A minibinder against an Actinomadura peptidase inhibitor family I36 protein

Target sequence: MKLIHKVVVCATGATFVPIGTALPADAAPEHCPSTGYICAYDKPDYNVTGAICGWFNNDRDWSTCGEYSSGTSNMLNKASSVWNKSAGYGEPNNVNLYYNRPSENGGLSAWACIGQGDAWPWLGVRYFSWGPSGSGTGKNLATQDNITGHKWVNNCGDA

Starting binder: QPVLPPVSYTPRQSKALRQLAELVAFVKKKGFDDLAQEIQDAVQEFNSRPNNAKAEELEEFLAKMREKVKAAQ

Here is the predicted structure of the unmutated complex.
Amino acid sequence: MKLIHKVVVCATGATFVPIGTALPADAAPEHCPSTGYICAYDKPDYNVTGAICGWFNNDRDWSTCGEYSSGTSNMLNKASSVWNKSAGYGEPNNVNLYYNRPSENGGLSAWACIGQGDAWPWLGVRYFSWGPSGSGTGKNLATQDNITGHKWVNNCGDA
Amino acid sequence: QPVLPPVSYTPRQSKALRQLAELVAFVKKKGFDDLAQEIQDAVQEFNSRPNNAKAEELEEFLAKMREKVKAAQ
């Protein structure tokens, strides 16, 4: 009897989880739970094994998280990745991320702006710029572990 | 408008970017501010392009910047 084995090769194109497809909770981490959040992560790559904060609103002090938190209540000077999960429905959709939190009355601060729907997997290569007046500490520093607060803006750099 | 899931750097891109970030820190410590700005500007331009060929560009740029740093010392 000759030995014959038929090998069935099942080629499966592994793709990322489709948008809107739910995975089991233990297999599908909560990256950023609501559309309209700016989410910050203390680890690179939006890694949900670390801490996560999410905000609908402005927050001048990241020592407290917004409407969502997991693994911490304090993201001040801790973020390593961010995701602007805004959808752009007639509201400010860009986010200024600040080195020195601006006052509610418009203090000067170095900023980096993350656009609508954008995500930055590592803040070590994202850098602060000056504000409109070109002053303030933090210009050209990496944003990793250096973000203190944020503001939703219509145009990047707006006060 | 629907928001797509976020994407990460490839391992090859990540390695090159970490080495570029280390080089920026080094040249800033040396006071080579124009060179630091050149590296940061190139990294920000790379981050604006969504294409897999970026890893080779980063690696070639890193080699070029290392030679400039050597020449500046």
């Amino acid at each position: 009897m000759k030995l014959i084995h038929k090998v069935v090769v099942c080629a499966t194109g592994a793709t990322f989880v489709p948008i809107g497809t739910a995975l089991p909770a233990d297999a599908a981490p909560e990256h950023c739970p609501s559309t309209g959040y700016i989410c910050a992560y203390d680890k690179p790559d939006y890694n949900v094994t670390g801490a996560i904060c999410g905000w609908f609103n402005n927050d001048r002090d990241w020592s407290t998280c917004g409407e969502y938190s997991s693994g911490t209540s304090n993201m001040l000077n801790k973020a390593s990745s961010v995701w602007n999960k805004s959808a752009g429905y007639g509201e400010p959709n860009n986010v200024n991320l600040y080195y020195n939190r601006p006052s509610e009355n418009g203090g000067l601060s170095a900023w980096a702006c993350i656009g609508q729907g954008d995500a930055w997997p590592w803040l070590g290569v994202r850098y602060f710029s000056w504000g409109p007046s070109g002053s303030g500490t933090g210009k050209n520093l990496a944003t990793q572990d250096n973000i203190t607060g944020h503001k939703w803006v219509n145009n990047c750099g707006d006060a | 408008q629907p928001v797509l899931p976020p994407v990460s750097y490839t391992p090859r891109q990540s390695k090159a970017l970490r080495q570029l970030a280390e080089l920026v820190a080094f040249v800033k410590k040396k006071g080579f501010d124009d060179l630091a700005q050149e590296i940061q500007d190139a990294v920000q331009e790379f981050n604006s392009r969504p294409n897999n060929a970026k890893a080779e560009e980063l690696e070639e740029f890193l080699a070029k910047m290392r030679e400039k740093v050597k020449a500046a010392q």

All structures and binding outcomes here are computed predictions, and none has been tested by experiment.

The first variant, Q40Y/N47E, was predicted to diminish binding sharply relative to the starting binder. Both changes lay in the binder's second helix. Tyr40 still packed against the target's Tyr127 but lost the glutamine's hydrogen bond to the backbone of target Asn140. Glu47 formed a salt bridge with target Arg126 while giving up a hydrogen bond to the backbone of target Val125. The new charge pair may not have repaid those losses, and the starting design remained the parent.

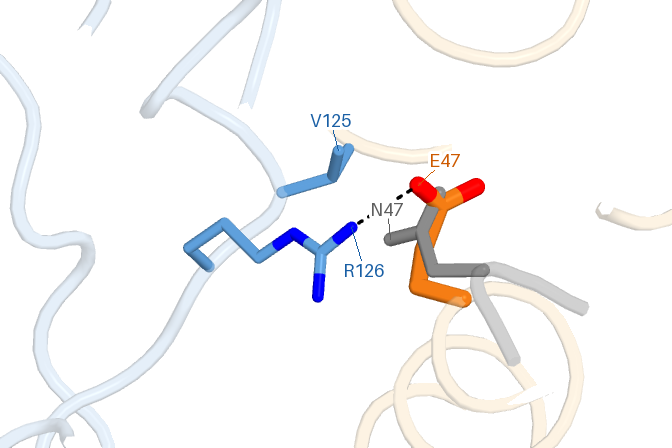
N47E beside target Val125 and Arg126, with the old side chain gray, the new one orange and target residues blue. Dashes in these pictures mark polar contacts in a single prediction; only those that persist from model to model count as bonds in the text.

S8R/Q40I/Q44N was computed to be favorable and became the parent. In the binder's N-terminal loop, Ser8 had hydrogen-bonded to target Asp45; Arg8 bonded to that residue's backbone and also lay against target Tyr46. Ile40 traded the bond to target Asn140 for packing against it and kept its contact with target Tyr127, which the shorter Asn44 only grazed. Added packing plausibly helped, though no single change can take the credit.

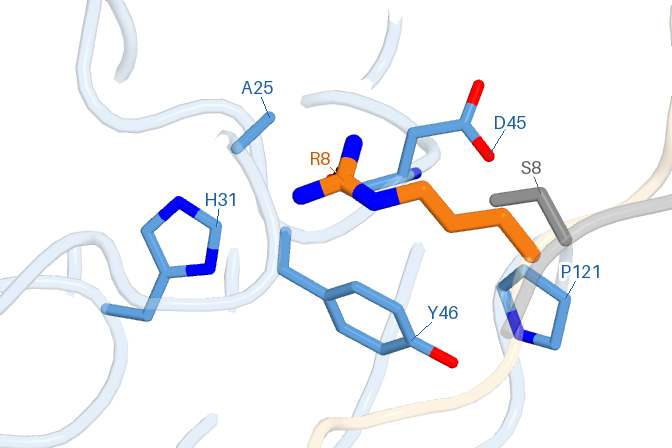
S8R with target Asp45, Tyr46 and Pro121.

With L17A/R18K/I40R, predicted binding was greatly reduced, and no reliable complex emerged. In the parent, Leu17 and Arg18 of the first helix rested on the target's Val125 and Trp122, and Ile40 on its Tyr127. Shrinking the leucine and putting a charge in place of the isoleucine could each have undermined this largely nonpolar contact.

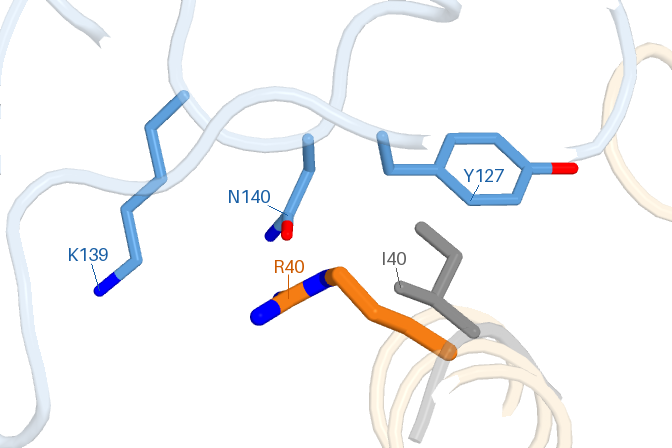
I40R near target Tyr127, Lys139 and Asn140, with the variant laid onto the parent's pose.

V3F/L4V/R18L was computed to be unfavorable. The binder's Val3 had packed against target Trp83 and Lys85, whereas the bulkier Phe3 only brushed target Glu30 and Trp83. Position 4 stayed marginal, and Leu18 lay on target Trp122 as the arginine had. Poorer seating of the N-terminal loop seemed the likeliest cause.

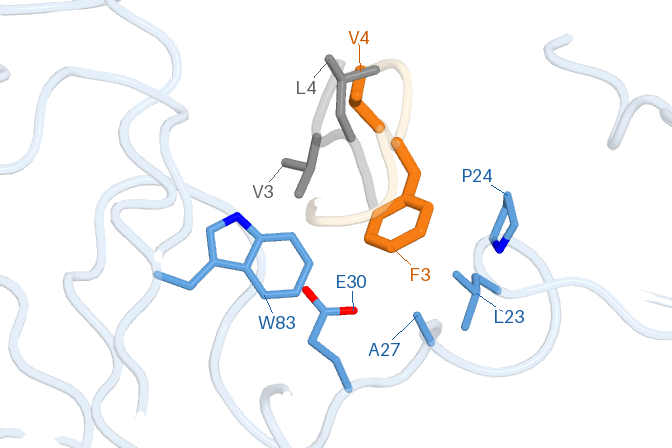
V3F/L4V near target Glu30 and Trp83, with the parent laid onto the new pose.

R8M/N47Y left predicted binding essentially unchanged, so the parent stayed. Met8 packed against target Asp45 and Tyr46 without the arginine's hydrogen bond, suggesting that a long side chain could serve there without a charge. Tyr47 lost the asparagine's bonds to target Val125 and Arg126, but a new salt bridge between binder Arg49 and target Asp118 may have compensated.

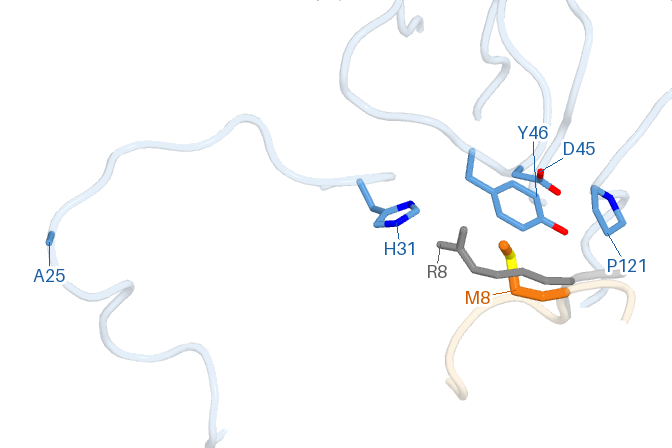
R8M with target Asp45, Tyr46 and Pro121.

R18H/N47T was predicted to boost binding and was carried forward as the new parent. His18 kept the packing on target Trp122. Thr47 hydrogen-bonded to target Arg126, dropping the asparagine's bond to target Val125, and the binder's Asn44 and Ser48 gained bonds to that same arginine. The small threonine may have let the end of the second helix settle around it, although the histidine's share was not separated.

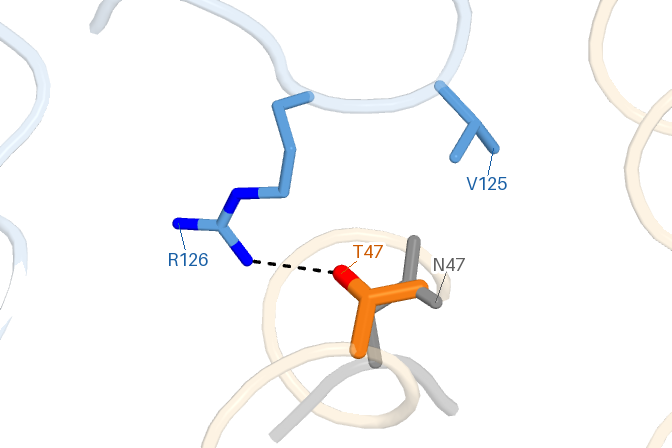
N47T beside target Val125 and Arg126.

Predicted binding was reduced by L4A/A21V/K28Y. Position 4 remained peripheral, and Val21 touched target Trp122 as the alanine had. Tyr28, however, scarcely reached target Asn140, whose backbone had accepted a hydrogen bond from the lysine. Binder Val24 also lost contact with target Tyr127, so extra bulk may have nudged the first helix away.

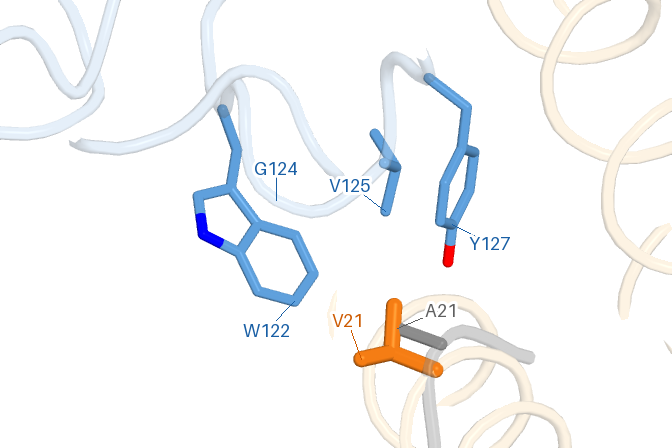
A21V among target Trp122, Gly124, Val125 and Tyr127.

L17I/N44L/R49A was computed to be strongly unfavorable, with no dependable binding pose. In the parent, Asn44 hydrogen-bonded to the target's Arg126 and the backbone of its Tyr127, while Arg49, in the loop after the second helix, bonded to target Gly117 and Asp118. Leucine and alanine side chains cannot make such bonds, and the residue resting on target Val125 changed shape too, so there were several possible culprits.

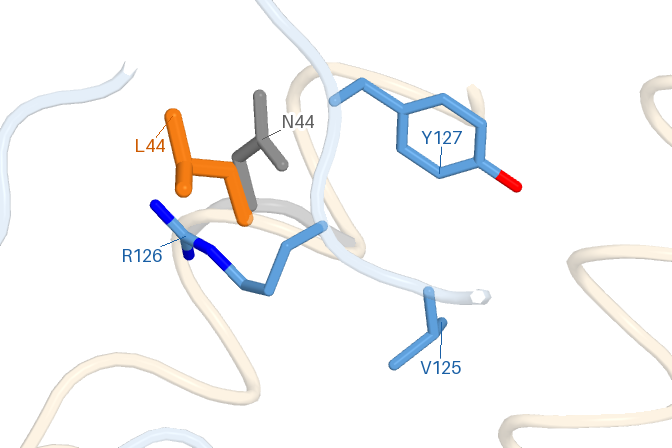
N44L near target Val125, Arg126 and Tyr127, with the variant laid onto the parent's pose.

Q1D/P2L/H18Q made no appreciable difference to predicted binding and was not kept. The binder's first residue only skimmed the target near Tyr89, and the second had no lasting contact before or after. Gln18 took over the packing on target Trp122, so a ring was apparently not required there, even though binder Ala21 lost its contact with the tryptophan.

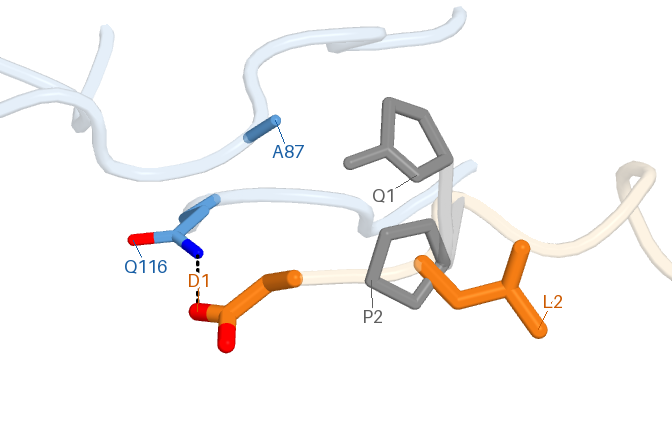
Q1D/P2L near target Ala87 and Gln116, with the parent laid onto the new pose.

For N44Q/T47Q, predicted binding was about the same as the parent's. The longer Gln44 lost the asparagine's bonds to target Arg126 and Tyr127. Gln47 replaced the threonine's bond to target Arg126 with one to the backbone of target Val125 and packed against both, which may have balanced the loss.

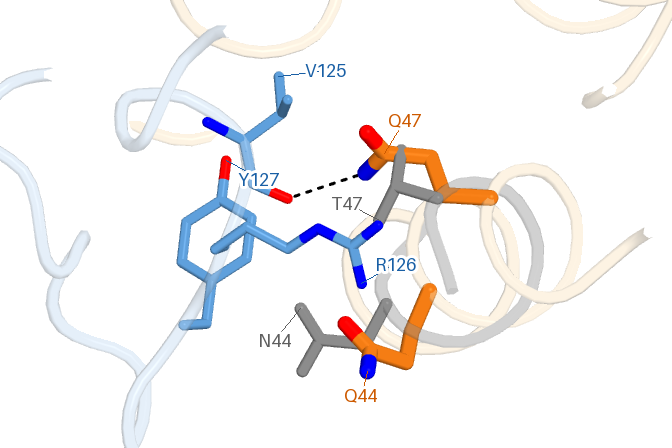
N44Q/T47Q beside target Val125, Arg126 and Tyr127.

Q1L/K28R/V43S was computed to be neutral. Leu1 stayed at the fringe of the interface, and Arg28 preserved the lysine's bond to the backbone of target Asn140. In the second helix, Ser43 exchanged the valine's packing on target Val125 for a hydrogen bond to its backbone and contact with target Tyr127. A small polar residue thus appeared acceptable here.

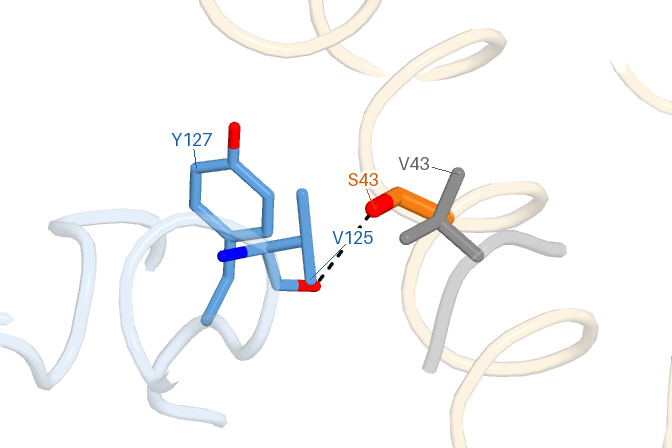
V43S with target Val125 and Tyr127.

Predicted binding also held steady with Q1I/K28R. Ile1 gained a hydrogen bond to target Tyr89 through its own backbone, and Arg28 both bonded to and packed against target Asn140. Elsewhere, binder Arg8 and Ser48 lost hydrogen bonds, so the gains may simply have been offset. The parent was retained.

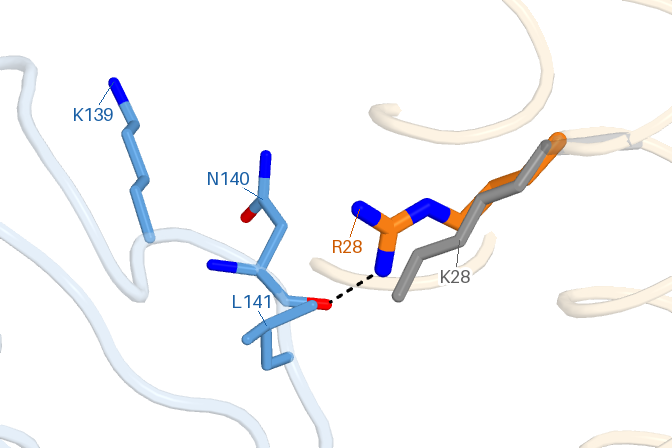
K28R with target Lys139, Asn140 and Leu141.

Q1M/E56D was predicted neither to boost nor to diminish binding. Met1 lost the glutamine's faint contact with target Tyr89, and position 56, in the binder's third helix, had no consistent target contact with either acid. Neither site seemed to contribute much.

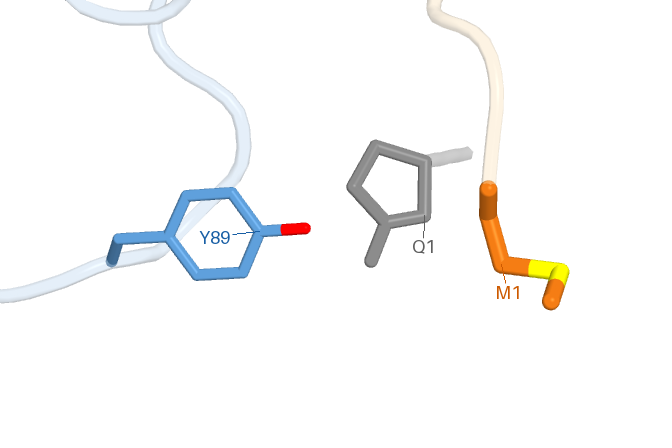
Q1M near target Tyr89.

K28R/V43R/N44R greatly reduced predicted binding, and the binder could not be placed with confidence. Arg28 had already been tolerated twice, which pointed to the other two changes. The parent's Val43 and Asn44 sat against the target's Val125, Arg126 and Tyr127, where two long, positive side chains would probably crowd the surface and repel the target's arginine.

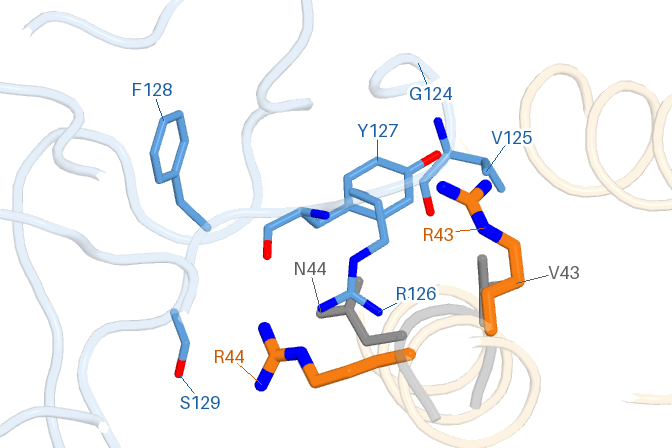
V43R/N44R near target Val125, Arg126 and Tyr127, with the variant laid onto the parent's pose.

With L4Q/S48D, predicted binding was effectively unchanged. Gln4, like the leucine, made only glancing contact with target Trp83. Just past the second helix, Asp48 turned the serine's hydrogen bond with target Arg126 into a salt bridge and added a backbone bond to target Trp120. An exposed charge pair may gain little over a neutral bond once the cost of shedding water is paid.

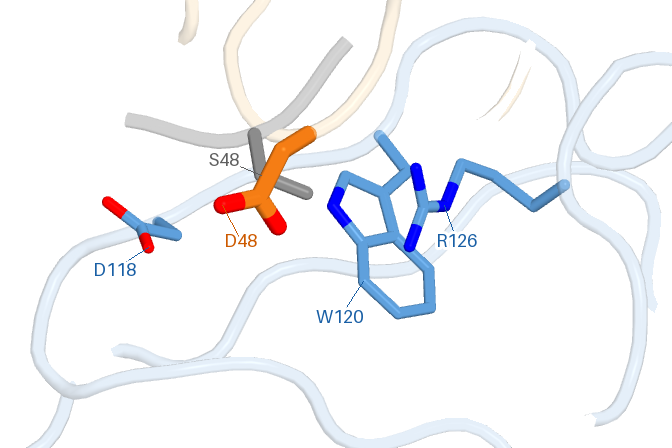
S48D with target Asp118, Trp120 and Arg126.

T47E/R49F was predicted to diminish binding severely. Glu47 bonded to target Arg126 only through its own backbone, with no salt bridge, and binder Asn44 and Ser48 lost contacts with that arginine. Phe49 still packed on target Asp118 but lost the hydrogen bonds to it and to target Gly117. The polar network at this end of the binder had thinned, which probably explained the decline.

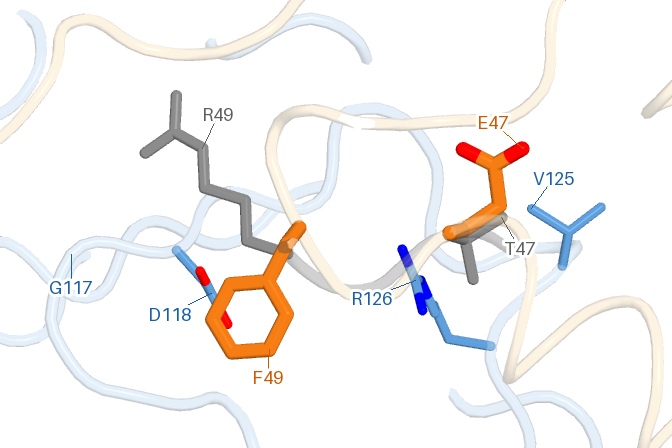
T47E/R49F among target Gly117, Asp118, Val125 and Arg126.

L17I/Q37M was computed to be highly unfavorable. Ile17 kept the leucine's contact with target Val125 and added target Trp122, while Met37, in the second helix, lost the glutamine's hydrogen bond to target Asn140 and hardly touched it. These contacts do not readily explain so large a drop. The missing bond may have mattered, or the beta-branched isoleucine may have fitted the first helix poorly.

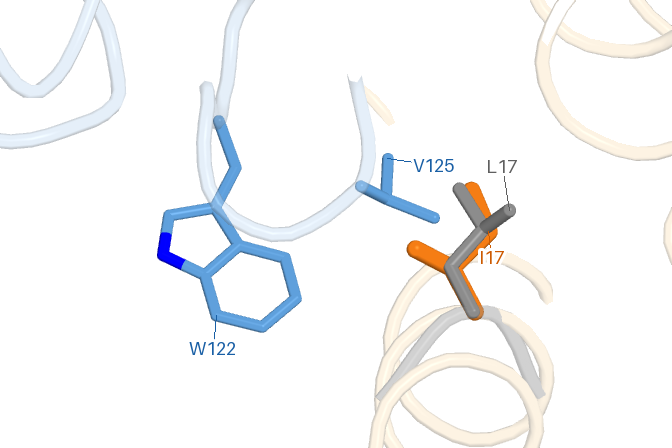
L17I with target Trp122 and Val125.

The best design overall was therefore the parent carrying S8R/Q40I/Q44N and R18H/N47T. Its interface was modelled with confidence, and its predicted binding was improved over the start.

Final binder: QPVLPPVRYTPRQSKALHQLAELVAFVKKKGFDDLAQEIIDAVNEFTSRPNNAKAEELEEFLAKMREKVKAAQ

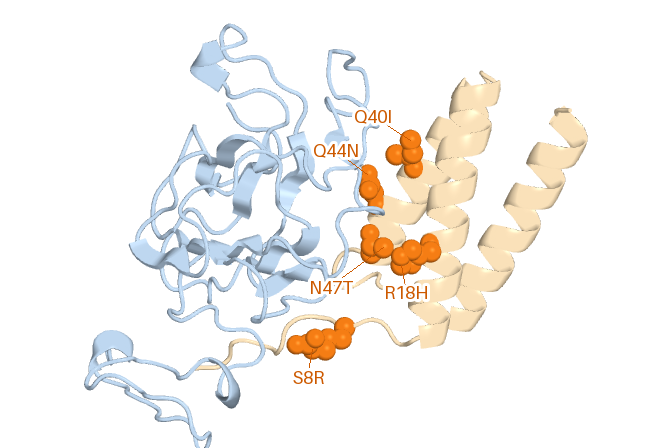
The final complex, with the target pale blue, the binder pale orange and the side chains that differ from the start as orange spheres.

Taken together, the predictions favored a binder that covered the target's Trp122, Val125 and Tyr127 with closely fitting side chains: Leu17, His18, Ala21, Val24, Ile40 and Val43. Glutamine at 18 and serine at 43 were tolerated, but every variant that replaced Leu17 fared much worse. The N-terminal loop added a second contact area, with Val3 near target Lys85, Pro6 on target Tyr46 and Trp83, Val7 and Tyr9 on target Pro121, and a long residue at 8 against target Asp45 and Tyr46. Positions 1, 2 and 56 offered little.

Around this packing, the predictions favored hydrogen-bonding side chains: lysine or arginine at 28 and glutamine at 37 for target Asn140, small polar residues at 44, 47 and 48 for target Arg126, and Arg49 for target Gly117 and Asp118. Salt bridges to target Arg126 brought no evident advantage. The choices to avoid, remembering that each was tested alongside other changes, were aromatic bulk at 3, 28 or 40, valine at 21, arginine at 40, 43 or 44, glutamate at 47, and nonpolar replacements at 37, 44 or 49.